# Fitting a helical minibinder to a plant glutaredoxin

The surface covered by this binder belongs to a glutaredoxin domain-containing protein from rosids. It consists mainly of two helical stretches and their adjoining loops, where nonpolar side chains lie among polar ones.

Target sequence: MEKISNLLEDKPVVIFSRSSCCMSHTIKSLISGYGANPTVYELDEMSNGPEIERALVELGCKPTVPAVFIGQQLIGGANQLMSLQVRNQLASLLRRAGAIWI

The binder has 87 residues and three helices.

Starting design: SRHMMLVMEAQSDMLKNLVELHRMNLEAPAAGLGELPAVKEAIIEKYKLMLRRLVKKIKKLIKKAKGKARKRLIDMKEFLKNFIKNA

One stretch of the target site runs from S20 to Y34, the other from A78 to N88. All structures and binding effects here come from a structure prediction model, so they are presumably sensible estimates, but none is a measurement. Each variant is made from, and compared with, the current lead, which at first is the starting design. All changes are in the binder.

## 1. L to Y at position 80

Binder L80, in helix 3, only grazes target M82. With tyrosine here, the design is much less likely to bind, by the model. No reliable arrangement of the two proteins emerges, so there are no new contacts to inspect. A residue with so little target contact may serve the binder's own packing, which a bulky ring with a hydroxyl could disturb. L80 stays.

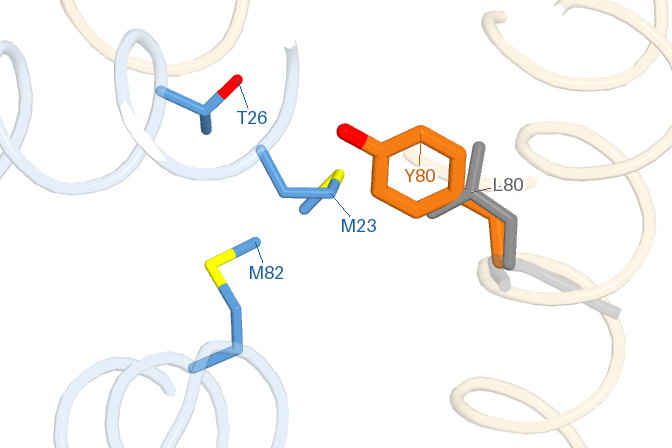
L to Y at position 80 with target M23, T26 and M82, showing the old side chain in gray, the new one in orange and target residues in blue. Each close-up shows one of several predicted models, with close polar atoms joined by dashes; the discussion ignores those that don't recur across predictions.

## 2. Y to F at position 47

Binder Y47 reaches from helix 2 to target V86. The phenylalanine variant is predicted to bind better and becomes the current lead.

F47 touches both V86 and M82 on the target, while target M23 trades contact with binder M14 for contact with binder M76. Phenylalanine is tyrosine without the hydroxyl, and removing that polar group probably lets the ring settle more comfortably against two nonpolar side chains.

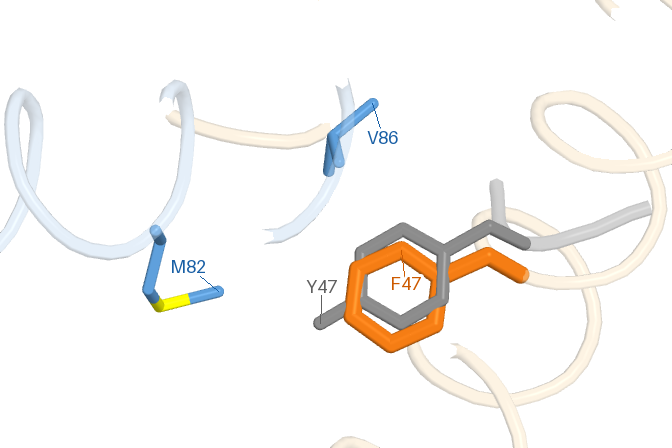
Y to F at position 47, with target M82 and V86.

## 3. F to A at position 79

The ring of binder F79, in helix 3, lies against target M23, A78, N79 and M82, bridging both stretches of the site. The alanine variant is expected to be a much weaker binder, and the model cannot place it with confidence. A methyl group presumably leaves most of the ring's space empty. The change is dropped.

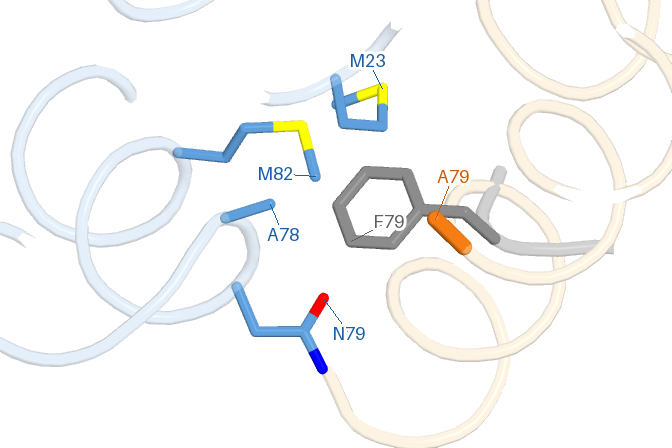
F to A at position 79, with target M23, A78, N79 and M82.

## 4. M to V at position 76

One turn earlier in helix 3, binder M76 touches target C22 and M23. Valine leaves predicted binding about the same. The shorter side chain keeps C22 but no longer reaches M23, which suggests that this particular contact adds little. The current lead retains methionine.

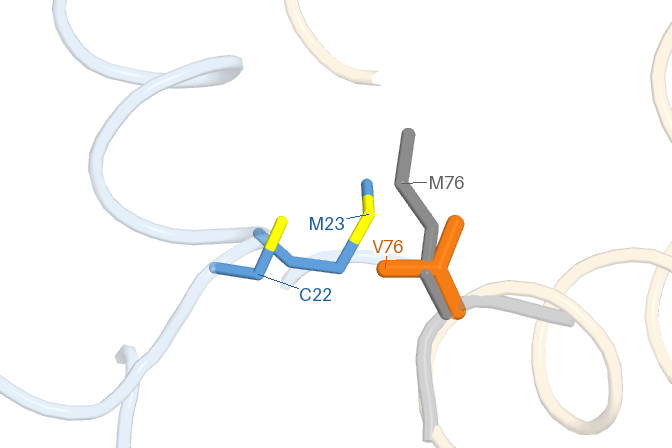
M to V at position 76, with target C22 and M23.

## 5. F to N at position 79

This variant puts a polar amide where binder F79 meets target M23, A78, N79 and M82. It is predicted to bind far worse, and no dependable complex is found. Asparagine is larger than alanine, but neither supplies a broad nonpolar face, which is probably what this patch needs. F79 stays.

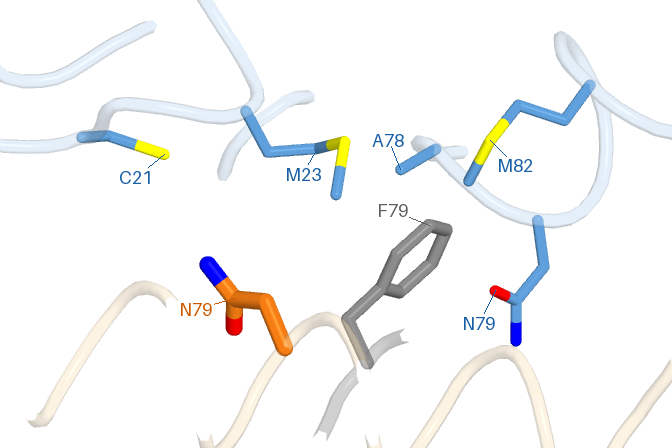
F to N at position 79, with target C21, M23, A78, N79 and M82.

## 6. H to R at position 22

Binder H22, in helix 1, rests against target Y34 and forms a hydrogen bond with it. Arginine makes the design much more likely to bind, by the model, and is carried forward.

R22 still lies against Y34, but the hydrogen bond is gone, as is a contact between binder Q11 and target C22. These contacts do not explain the gain. Arginine's reach or positive charge may help, though that is conjecture.

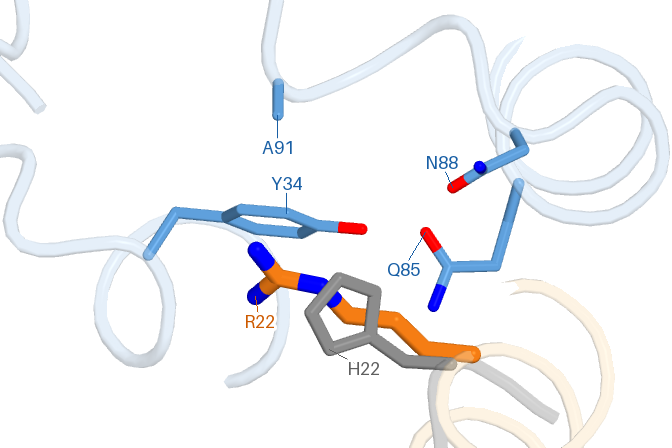
H to R at position 22, with target Y34, Q85, N88 and A91.

## 7. Q to N at position 11

Binder Q11, in helix 1, sits against target H25. Shortened to asparagine, it gives a variant expected to bind about as well as the current lead. N11 keeps the H25 contact and adds a hydrogen bond to target T26. Such a bond may bring little net benefit, because both partners must give up bonds to water. Q11 is retained.

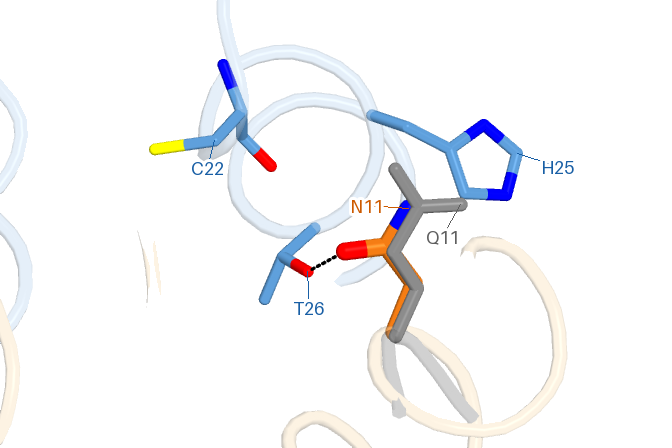
Q to N at position 11, with target C22, H25 and T26.

## 8. L to F at position 21

Binder L21, in helix 1, touches target Q85 and V86. With phenylalanine, predicted binding is much worse. The model finds no convincing way to seat this variant, perhaps because the larger, rigid ring does not fit between the helices. The change is not kept.

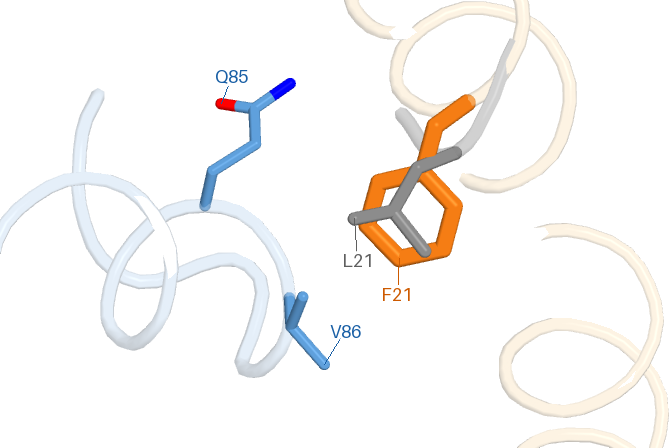
L to F at position 21, with target Q85 and V86.

## 9. L to A at position 21

The same leucine, against target Q85 and V86, now becomes alanine. This variant is expected to be a stronger binder and takes over as the current lead.

A21 touches only V86, so the improvement comes despite a lost contact. Together with the phenylalanine result, this suggests that space is tight here. Alanine's strong preference for helices may also contribute.

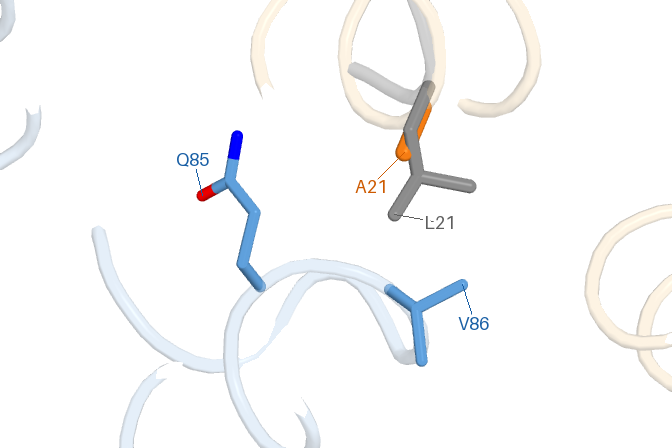
L to A at position 21, with target Q85 and V86.

## 10. Q to N at position 11, F to Y at position 47 and F to A at position 79

In the current lead, binder Q11 touches target H25, binder F47 touches target M82 and V86, and binder F79 covers target M23, A78, N79 and M82. With all three changed, the design is far less likely to bind, by the model.

N11 keeps H25, but Y47 keeps only V86 and A79 only M23. Nearby contacts with target S19, C22 and M23 also shift. Losing the ring at position 79 is the likeliest main cause, since that change alone is very damaging in variant 3. Tyrosine at position 47 may add to the cost, but this combination cannot separate their shares. None of the changes is kept.

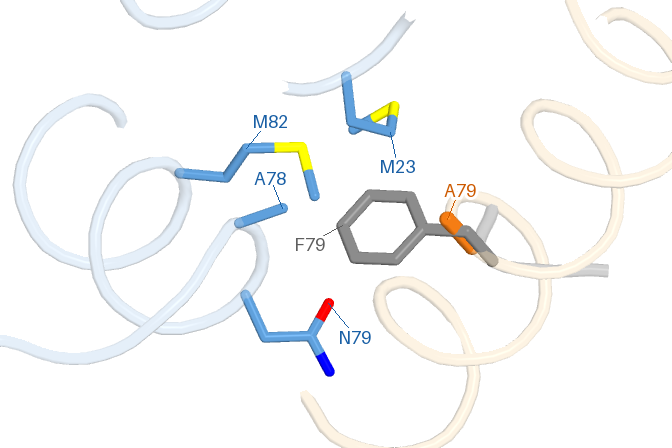
F to A at position 79, with target M23, A78, N79 and M82.

## 11. M to L at position 14

Binder M14, in helix 1, contacts target T26 and M82. Leucine makes no appreciable difference to predicted binding. L14 holds both contacts and adds target M23, which in turn loses contact with binder M76. The two similarly sized nonpolar residues seem to redistribute the packing without improving it. The current lead is unchanged.

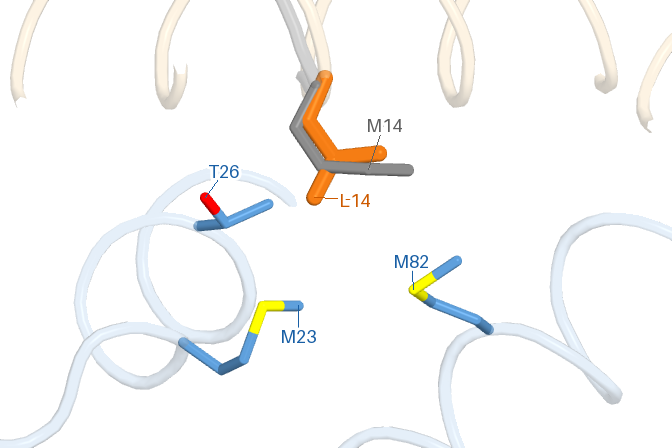
M to L at position 14, with target M23, T26 and M82.

## 12. L to V at position 15

Next along helix 1, binder L15 lies against target S29 and L30. The valine variant is about as likely to bind as the current lead, by the model. V15 touches target T26 instead, so this region appears to accept more than one way of packing an aliphatic side chain. Leucine stays.

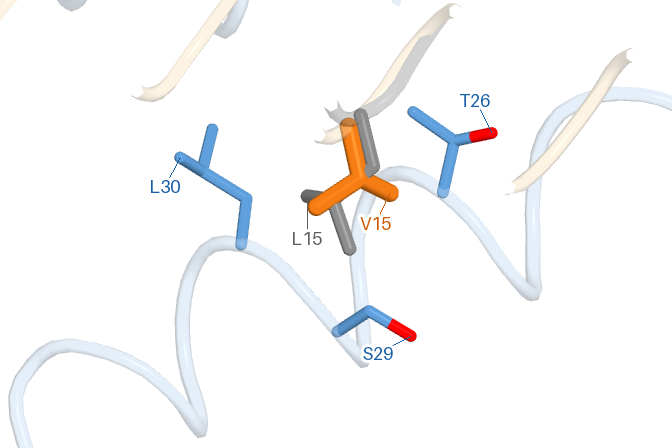
L to V at position 15, with target T26, S29 and L30.

## 13. V to L at position 19

Binder V19, in helix 1, makes only glancing contact with target Q85. Predicted binding holds level with leucine. L19 just brushes target L30 and Q85, and probably sits too far toward the edge of the interface for an extra carbon to matter. Valine is retained.

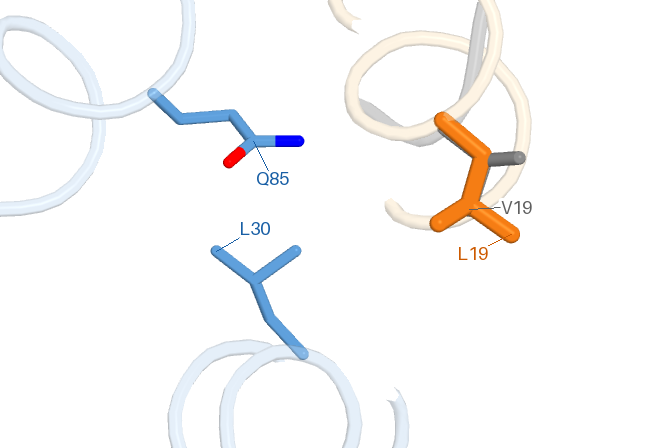
V to L at position 19, with target L30 and Q85.

## 14. R to L at position 72

Binder R72, in helix 3, touches target S20 and donates a hydrogen bond to the backbone of target S19. The leucine variant is expected to be neither a stronger nor a weaker binder. L72 loses the bond and rests against target S20 and C22. Either the new packing compensates or the bond is worth little. R72 stays.

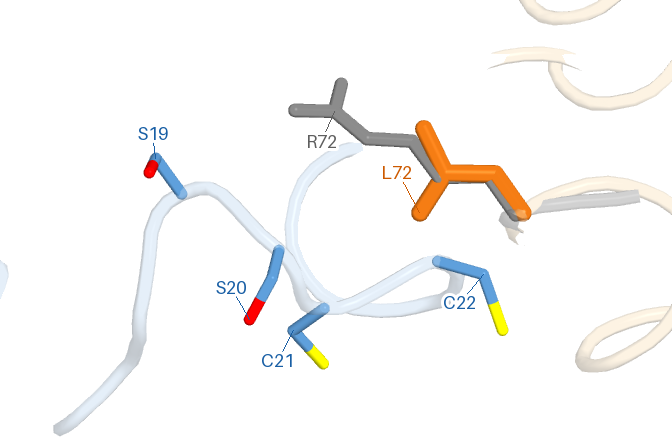
R to L at position 72, with target S19, S20, C21 and C22.

## 15. A to W at position 21

Binder A21 presents a single methyl group to target V86. With tryptophan in its place, the design is predicted to bind much worse.

W21 touches target Q85 and V86 and even forms a hydrogen bond to the V86 backbone, while binder F83 also gains contact with V86. However, binder L18, R72 and D75 lose contacts with target Q85, S19 and C22, respectively. The large ring plausibly shifts the whole binder, consistent with alanine outranking leucine and both aromatics faring poorly. Alanine remains.

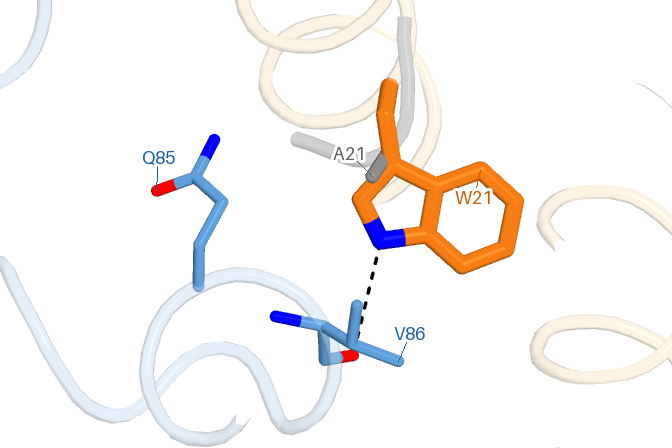
A to W at position 21, with target Q85 and V86.

## 16. M to L at position 14, P to E at position 29 and A to Q at position 87

Binder M14 touches target T26 and M82. Neither P29, in the binder's first helix, nor A87, at its C-terminus, has a consistent target contact. The combined variant is expected to be a stronger binder, and all three changes enter the current lead.

L14 adds contact with target M23. E29 forms a hydrogen bond to target N88, and Q87 bonds to target S83 and R87. Meanwhile, binder R72, D75 and M76 lose contacts with target S19, C22 and M23, respectively.

Because L14 alone is neutral in variant 11, the gain probably involves one or both of the other changes. New polar contacts could help, as could removing a proline from a helix, but neither change is tested alone.

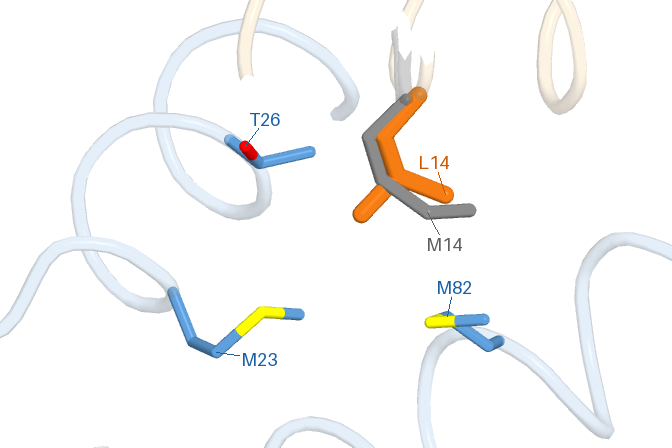
M to L at position 14, with target M23, T26 and M82.

## 17. Q to T at position 87

Binder Q87 forms hydrogen bonds with target S83 and R87. With threonine, the design is predicted to bind about equally well. The shorter T87 loses those bonds and scarcely reaches target R87, while binder R72 regains its bond to the backbone of target S19. The glutamine's bonds therefore look dispensable, which hints at a role for position 29 in variant 16 without proving it. Q87 stays.

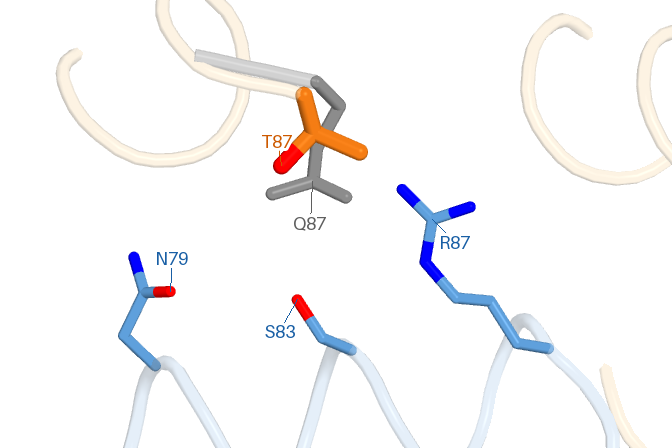
Q to T at position 87, with target N79, S83 and R87.

## What this target wants from a binder

Variant 16 is the best overall and is predicted to bind far better than the starting design. It differs from the start in having L14, A21, R22, E29, F47 and Q87.

Final design: SRHMMLVMEAQSDLLKNLVEARRMNLEAEAAGLGELPAVKEAIIEKFKLMLRRLVKKIKKLIKKAKGKARKRLIDMKEFLKNFIKNQ

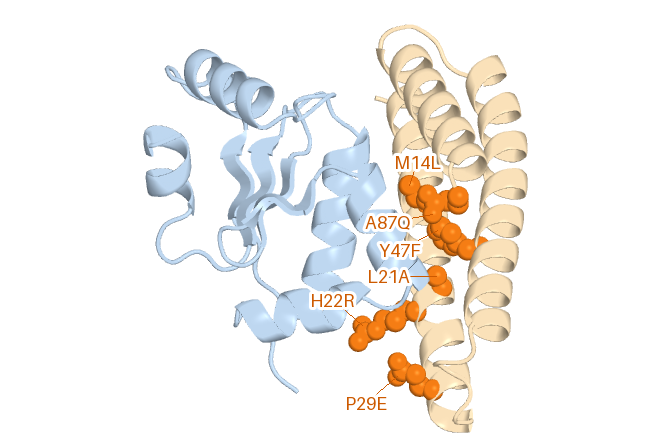
The whole final complex, with the target in pale blue, the binder in pale orange and side chains that differ from the start as orange spheres.

The predictions favor a nonpolar face over target M23, M82 and V86. On the binder, this means a large hydrophobic residue at position 79, where phenylalanine far outranks alanine and asparagine, and phenylalanine over tyrosine at position 47. Binder L18, I44 and F83 also line this face in the confidently modelled complex, although no variant tests them.

In binder helix 1, the predictions favor a small residue at position 21, opposite target V86, and arginine over histidine at position 22, against target Y34. Polar residues at binder positions 29 and 87 are favored as part of a combination, with their separate contributions unresolved. The single changes tried at positions 11, 14, 15, 19, 72 and 76 make little difference.

The changes to avoid, by the model, are aromatic rings at binder position 21, small or polar replacements for F79, and tyrosine at position 80. At this site, a side chain whose size and polarity fit its surroundings appears to count for more than an extra contact or hydrogen bond.